Q: How does a nanobody grip a surface where aromatic rings, which favor burial, lie among charged side chains that need water or a partner? That is the problem at this site on the bacterial protein HicA.

The target is: MNSKHRRTLEAIFAKLTSGSLQWSRIEALLIAAGCRVVEGEGSSVTFENGGKRAYFHRPHPGKEALRYRVIAVREFLEQIGVKP

The starting nanobody is: EVQLVESGGRLVRTGGSLRLSCAASGLTGDNYVTSWFRQAPGKEREVVADIANSDGETWHADFVKGRFTISRDNAKNTVYLQMNSLKPEDTAVYYCARGRANAMPEELHWGQGTQVTVSS

Computed backbone of the complex, before any changes:
Amino acid sequence: MNSKHRRTLEAIFAKLTSGSLQWSRIEALLIAAGCRVVEGEGSSVTFENGGKRAYFHRPHPGKEALRYRVIAVREFLEQIGVKP
Amino acid sequence: EVQLVESGGRLVRTGGSLRLSCAASGLTGDNYVTSWFRQAPGKEREVVADIANSDGETWHADFVKGRFTISRDNAKNTVYLQMNSLKPEDTAVYYCARGRANAMPEELHWGQGTQVTVSS
């Protein structure tokens, strides 16, 4: 993981959930953490790691991730043992 | 266990409006998302919109943005889909579903669906 990935990881775990975090940065972090990406219909995407799966809907290209989606990513990272 | 019942689907003309309801009963906890999906004949089920219980934050798919609005009434444990400017391509069975924000579709609790038909 590079410094950009570490900053993204720290932002995901921040006490105040960021509304400015780009989805593309979250996705890059998940890939760097070893997740496989499975494309679904439309905006849907699934991440897999170690038998754990998480399903999301990408926002518009270039948009920030919604706060409840950031929290859901945090939960998945915890499930796969990835912490700041 | 939560149970979800959709209602409000009917035949409407192109350009018309319709409001769907998703009434929930049973225990759900505090950290859930309620979603609307739709499935047109011969197509895969696709997500339309969702709303987070925690703070009411909403998301809408691009193909419905500006036309559909998800909302909620927590006192009634009910989620709505307001559909405006309806098009024939919106014809589908609409389902509500509920679960964790990162849940796989097969992990969600699903309603039975309500038919929406948009005529030319």
């Amino acid at each position: 993981m590079n410094s950009k990935h570490r900053r993204t990881l720290e932002a995901i775990f921040a006490k105040l959930t960021s509304g400015s975090l780009q989805w593309s940065r979250i996705e890059a972090l998940l890939i760097a953490a070893g997740c496989r990406v499975v494309e679904g219909e439309g905006s849907s995407v699934t991440f897999e790691n170690g038998g754990k799966r998480a399903y999301f809907h990408r926002p518009h290209p270039g948009k920030e991730a919604l706060r409840y989606r950031v929290i859901a990513v945090r939960e998945f990272l915890e499930q796969i043992g990835v912490k700041p | 266990e939560v149970q979800l019942v959709e209602s409000g689907g009917r035949l409407v003309r192109t350009g018309g409006s319709l409001r769907l309801s998703c009434a929930a009963s049973g225990l759900t906890g505090d950290n859930y998302v309620t979603s609307w999906f739709r499935q047109a004949p011969g197509k895969e089920r696709e997500v339309v919109a969702d709303i987070a219980n925690s703070d009411g934050e909403t998301w809408h798919a691009d193909f419905v943005k500006g036309r559909f609005t998800i909302s909620r009434d927590n006192a009634k444990n009910t989620v709505y889909l307001q559909m405006n400017s309806l098009k024939p391509e919106d014809t589908a069975v609409y389902y509500c579903a509920r679960g964790r924000a990162n849940a796989m579709p097969e992990e969600l609790h699903w309603g039975q669906g309500t038919q929406v038909t948009v005529s030319s």

A: Numbering each chain sequentially, the binder's CDR1 and CDR2 gather around the target's helical Tyr68, while CDR3 lies along the target strand carrying Tyr55. All structures and binding effects here are computed, not measured. Each round is compared with the incumbent, the best design so far.

Q: Does binding get worse or better with E57Y, T58H and W59Y?

A: Worse, most likely. In CDR2, Tyr57 loses the glutamate's hydrogen bonds to the backbone of target Arg67 and Tyr68, while His58 only grazes HicA. Binder Tyr59 leaves target Leu66 for His57 and a hydrogen bond to Ser43, apparently too little compensation.

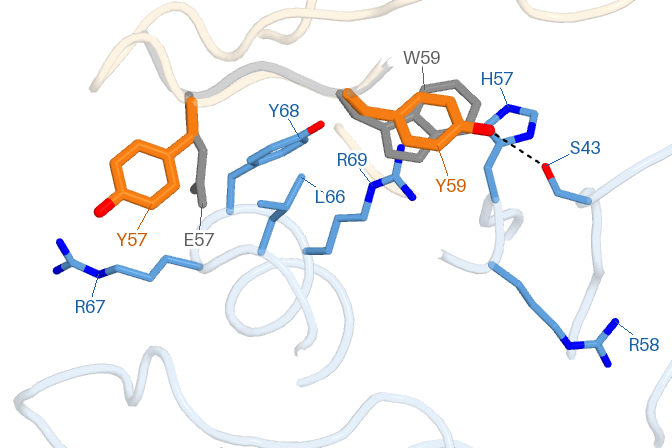
W59Y and E57Y near target Ser43, His57, Leu66 and Tyr68, with old side chains gray, new ones orange and target residues blue. In every panel, a dashed line is a polar contact in that particular model; the discussion ignores those that don't recur across predictions.

Q: If we introduce S54I, N102Y and A103G, should the binder improve?

A: No, expect a large decline. Binder Ser54 and Ala103 make little contact, but Asn102 in CDR3 nestles against target Ala54, Phe56 and Ala72, hydrogen-bonding to the backbone of Tyr55 and Ala72. The variant cannot be placed reliably, so its contacts are unknown.

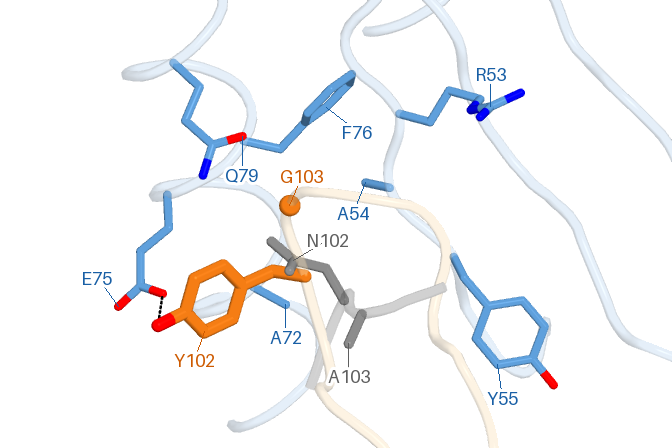
N102Y and A103G near target Ala54, Tyr55 and Ala72.

Q: Does E57L with N102R enhance affinity over the incumbent?

A: No, predicted affinity is greatly diminished, and no dependable binding arrangement emerges. Both original residues hydrogen-bond to HicA's backbone. Leucine's side chain cannot do so, and arginine may be too long to replace asparagine.

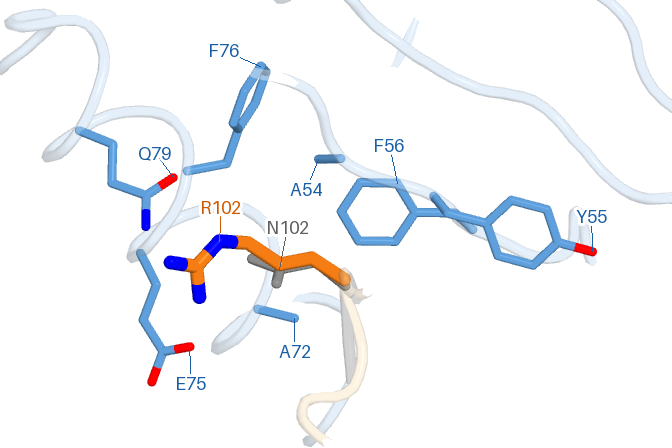
N102R, laid onto the incumbent's pose, near target Tyr55, Phe56 and Ala72.

Q: Would R100K, N102G and P105I tighten or loosen the grip?

A: Loosen it, by prediction. In CDR3, Lys100 gains a salt bridge to target Glu75, and Ile105 still rests on target Tyr55. Binder Gly102 keeps the backbone bond to that tyrosine but sheds asparagine's other contacts, a plausible cost.

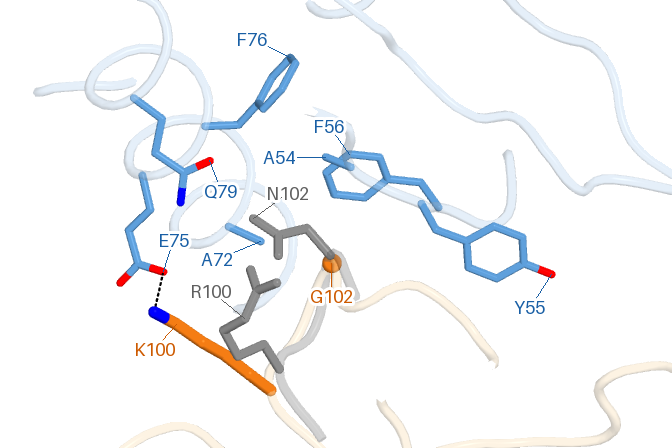
N102G and R100K near target Tyr55, Ala72 and Glu75.

Q: Is binding worse or better with W59M and P105I?

A: Much worse, most likely. Binder Trp59 leans on target Leu66, and binder Pro105 on target Tyr55. Replacing both rings may sacrifice shape and rigidity, though there is no trustworthy pose to confirm it.

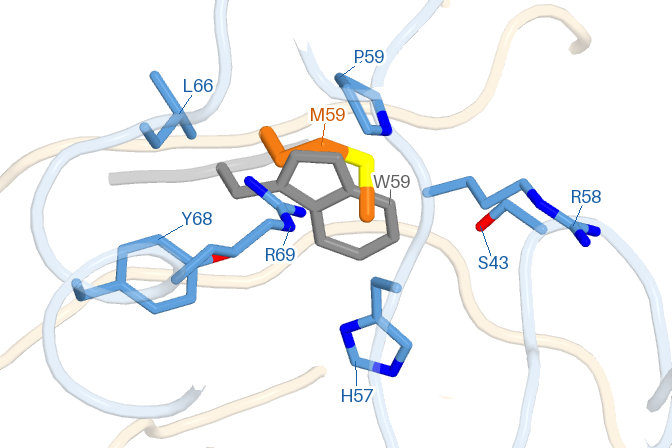
W59M near target His57, Leu66 and Arg69.

Q: Should we expect improvement from Y32L and N102Y?

A: No, expect a decline. CDR1 position 32 has no lasting contact either way. Binder Tyr102 keeps asparagine's packing and reaches target Glu75, but loses the hydrogen bond to the backbone of target Ala72, suggesting that extra surface cannot replace that bond.

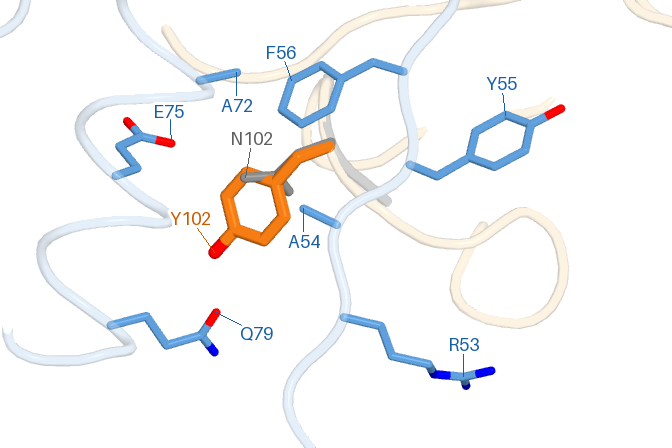
N102Y near target Phe56, Ala72 and Glu75.

Q: Does the T58M, N102M variant show enhanced affinity?

A: No, computed affinity falls sharply, leaving the pose uncertain. Binder Thr58 only brushes target Leu66, so the likelier cause is the loss of asparagine's polar amide at binder position 102.

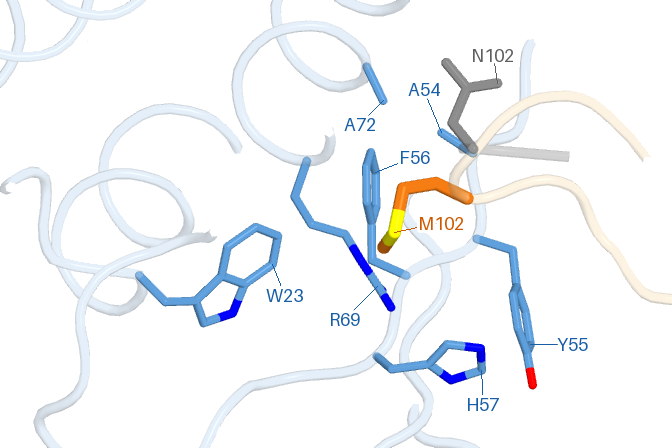
N102M, laid onto the incumbent's pose, near target Ala54, Phe56 and Ala72.

Q: Would Y32L with N53D tighten or loosen the hold on HicA?

A: Tighten it, the prediction says, and this becomes the incumbent. Neither position steadily touches HicA before or after. Nearby, binder Asn31 gains a hydrogen bond to the backbone of target Tyr68 and contact with Ile71, while binder Asn102 leaves target Ala54. The loops may settle differently, but neither mutation can be credited alone.

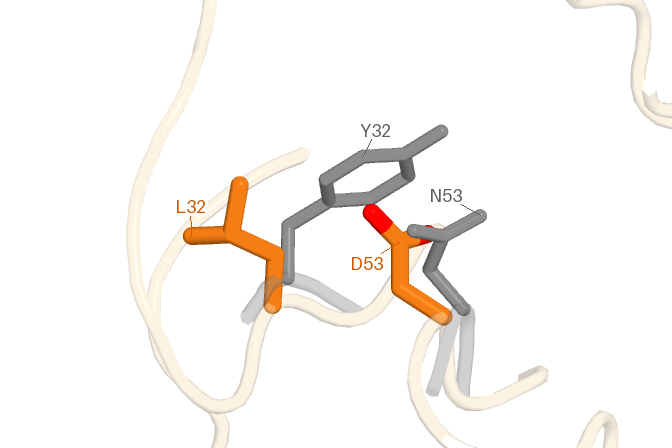
Y32L and N53D, with no target residue close enough to draw.

Q: Does binding get worse or better with E57V, N102K and A103I?

A: Far worse, most likely, with no reliable placement. Binder Glu57 and Asn102 hydrogen-bond to the target backbone at Arg67 and Ala72, and nonpolar valine and long lysine are probably poor substitutes. Binder Ala103 hardly engages HicA to begin with.

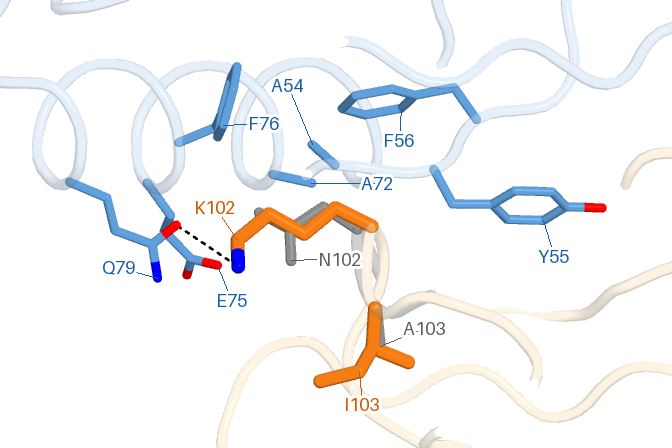
N102K and A103I near target Tyr55, Phe56 and Ala72.

Q: If we introduce V33Y and A101V, should the binder improve?

A: No, expect a steep decline. In CDR1, Val33 sits against target Tyr68, whereas tyrosine there finds no steady partner. In CDR3, Val101 makes fuller contact than alanine, meeting target Tyr68, Arg69 and Ala72. The added bulk may disturb the fit around this helix.

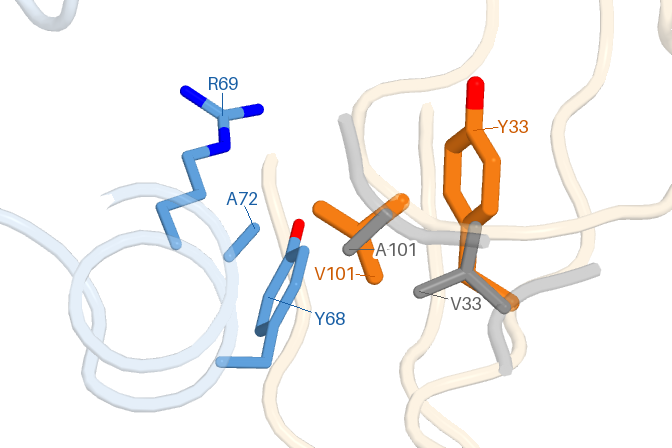
A101V and V33Y near target Tyr68, Arg69 and Ala72.

Q: Do D30Y, D50L and E57P enhance affinity over the incumbent?

A: No, modelled affinity is diminished. Binder Tyr30 gains contact with target Ile71, and binder Leu50 and Pro57 still touch target Tyr68. But the salt bridge to target Arg69 and hydrogen bonds to Tyr68 and the Arg67 backbone vanish, which probably outweighs the new packing.

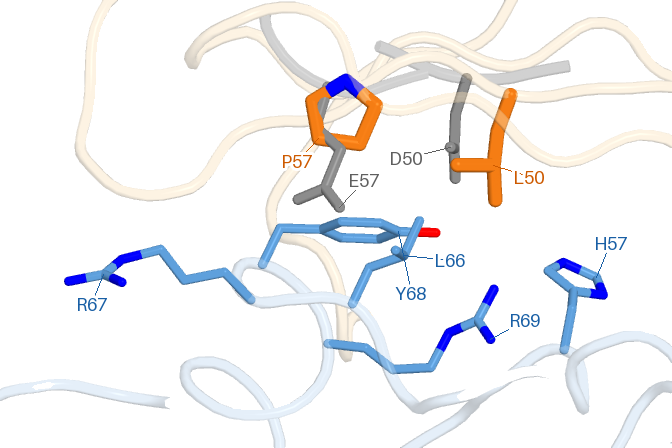
E57P and D50L near target Arg67, Tyr68 and Arg69.

Q: Would W59D and M104D tighten or loosen the grip?

A: Loosen it greatly, by prediction, with no clear pose. In the incumbent, Trp59 covers target His57, Leu66 and Arg69, while CDR3's Met104 lies across target Thr46, Arg53 and Tyr55. Short, charged aspartates are costly to bury and presumably cover neither patch.

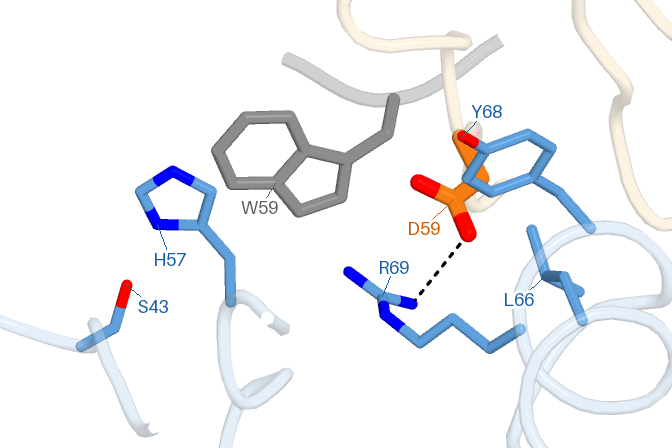
W59D near target His57, Leu66 and Arg69.

Q: Is binding worse or better with S54T and W59P?

A: Worse, most likely. Binder Pro59 keeps none of tryptophan's contacts, Thr54 loses serine's faint touch on target Tyr68, and binder Glu57 slips off that tyrosine too. Framework Phe37 gains contact with target Tyr55, apparently without making up the loss.

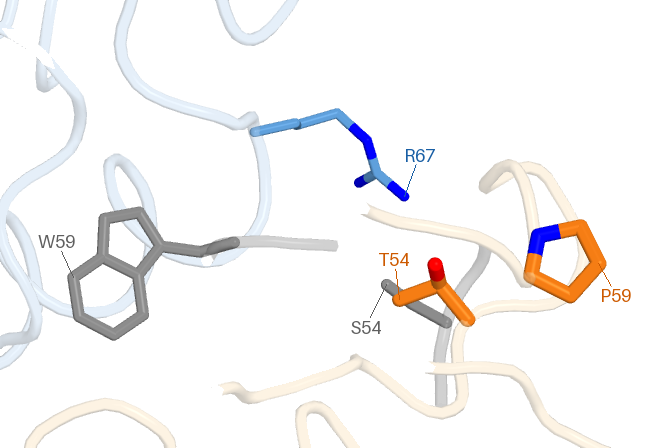
W59P and S54T near target Arg67, with the old binder laid onto the new pose.

Q: Should we expect improvement from D30I, A101R and M104W?

A: No, expect a large decline. Binder Asp30 and Ala101 only skim the target helix, while Met104 fits against the strands. Arginine may be repelled by target Arg69 and tryptophan may be too bulky, but without a credible pose these are guesses.

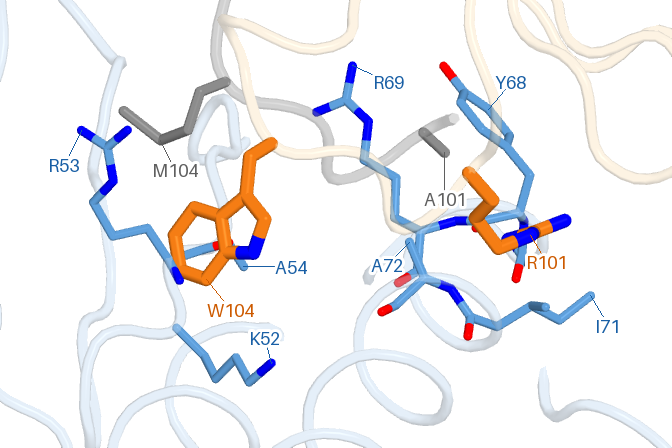
M104W and A101R, laid onto the incumbent's pose, near target Arg53, Tyr68 and Arg69.

Q: Does the D50F, P105A variant show enhanced affinity?

A: No, predicted affinity is much diminished, and the binding geometry is unresolved. Phenylalanine cannot reproduce binder Asp50's hydrogen bond to target Tyr68 or salt bridge to Arg69, and alanine probably offers target Tyr55 less surface than proline does.

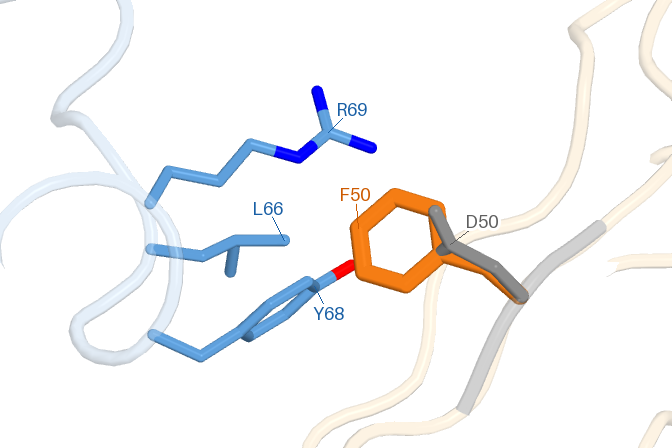
D50F, laid onto the incumbent's pose, near target Leu66, Tyr68 and Arg69.

Q: Would A52W and N102L tighten or loosen the hold?

A: Loosen it severely, the prediction says, with no convincing placement. In CDR2, Ala52 already abuts target Tyr68, so tryptophan may not fit. Leucine is close in size to binder Asn102, but its side chain cannot hydrogen-bond.

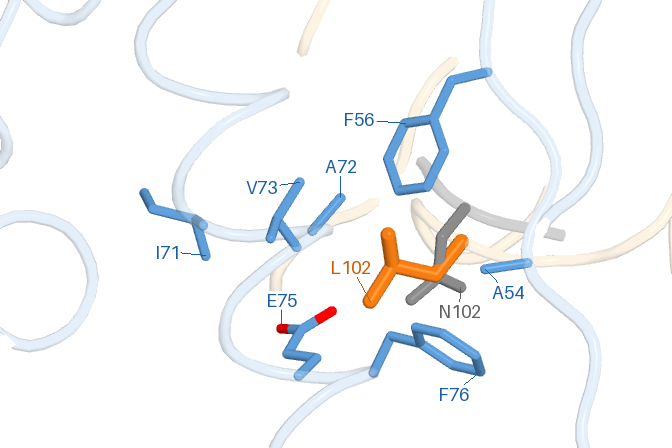
N102L, laid onto the incumbent's pose, near target Ala54, Phe56 and Ala72.

Q: Does binding get worse or better with L32Y, R100H and L108R?

A: Better, most likely, making this the incumbent. In CDR3, His100 trades arginine's salt bridge with target Glu75 for a hydrogen bond, and settles against both Glu75 and Ala72. Binder Asn31 also gains a hydrogen bond to that glutamate. Binder Arg108 only grazes target Tyr55, and the restored Tyr32 makes no steady contact. A closer fit to the helix may explain the gain, though no mutation is isolated.

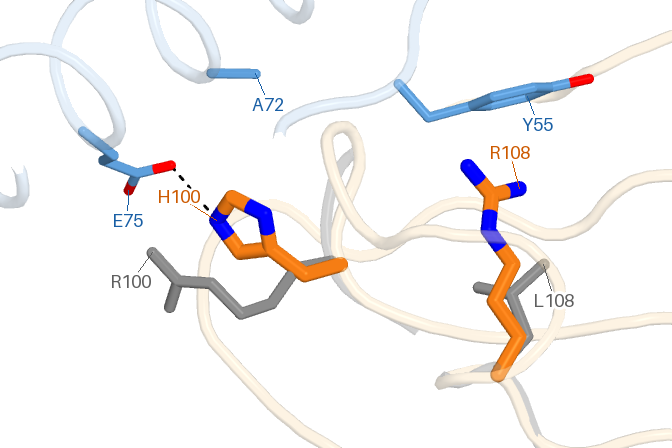
R100H and L108R near target Tyr55, Ala72 and Glu75.

Q: Which design is best overall?

A: The one carrying N53D, R100H and L108R, with Y32L reversed. It is predicted to be far better than the start, with moderate confidence in its interface.

Its sequence is: EVQLVESGGRLVRTGGSLRLSCAASGLTGDNYVTSWFRQAPGKEREVVADIADSDGETWHADFVKGRFTISRDNAKNTVYLQMNSLKPEDTAVYYCARGHANAMPEERHWGQGTQVTVSS

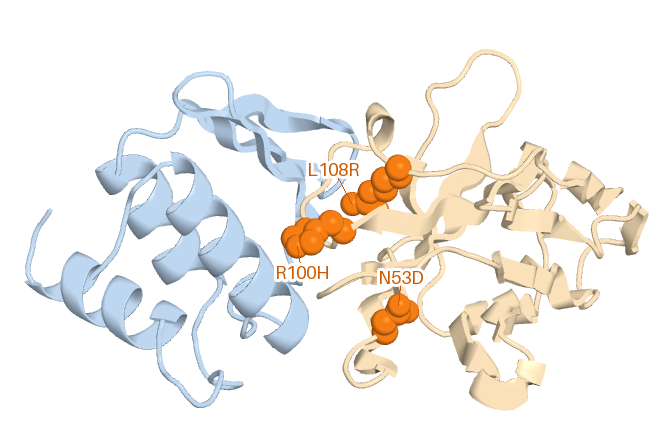
The final complex, with HicA pale blue, the binder pale orange and side chains that differ from the start as orange spheres.

Q: What does HicA want from a binder?

A: The predictions favor compact side chains around target Tyr68, namely binder Val33, Ala52 and Ala101. Beside them they favor the binder's acidic Asp50, paired with target Arg69, and Glu57, bonded to the target backbone. Farther along the helix, target Glu75 appears to suit polar partners such as binder Asn31 and His100.

They also favor Asn102 bridging the target's strand and helix. Every variant replacing it fares worse, though always alongside other mutations. Binder Trp59 supplies broad cover for target His57 and Arg69, and binder Met104 and Pro105 give target Tyr55 a nonpolar surface.

The predictions argue against swapping the polar anchors for hydrophobic residues, crowding target Tyr68 or shrinking binder Trp59. Positions just outside the interface deserve attention too, since they may help their neighbors reach the target.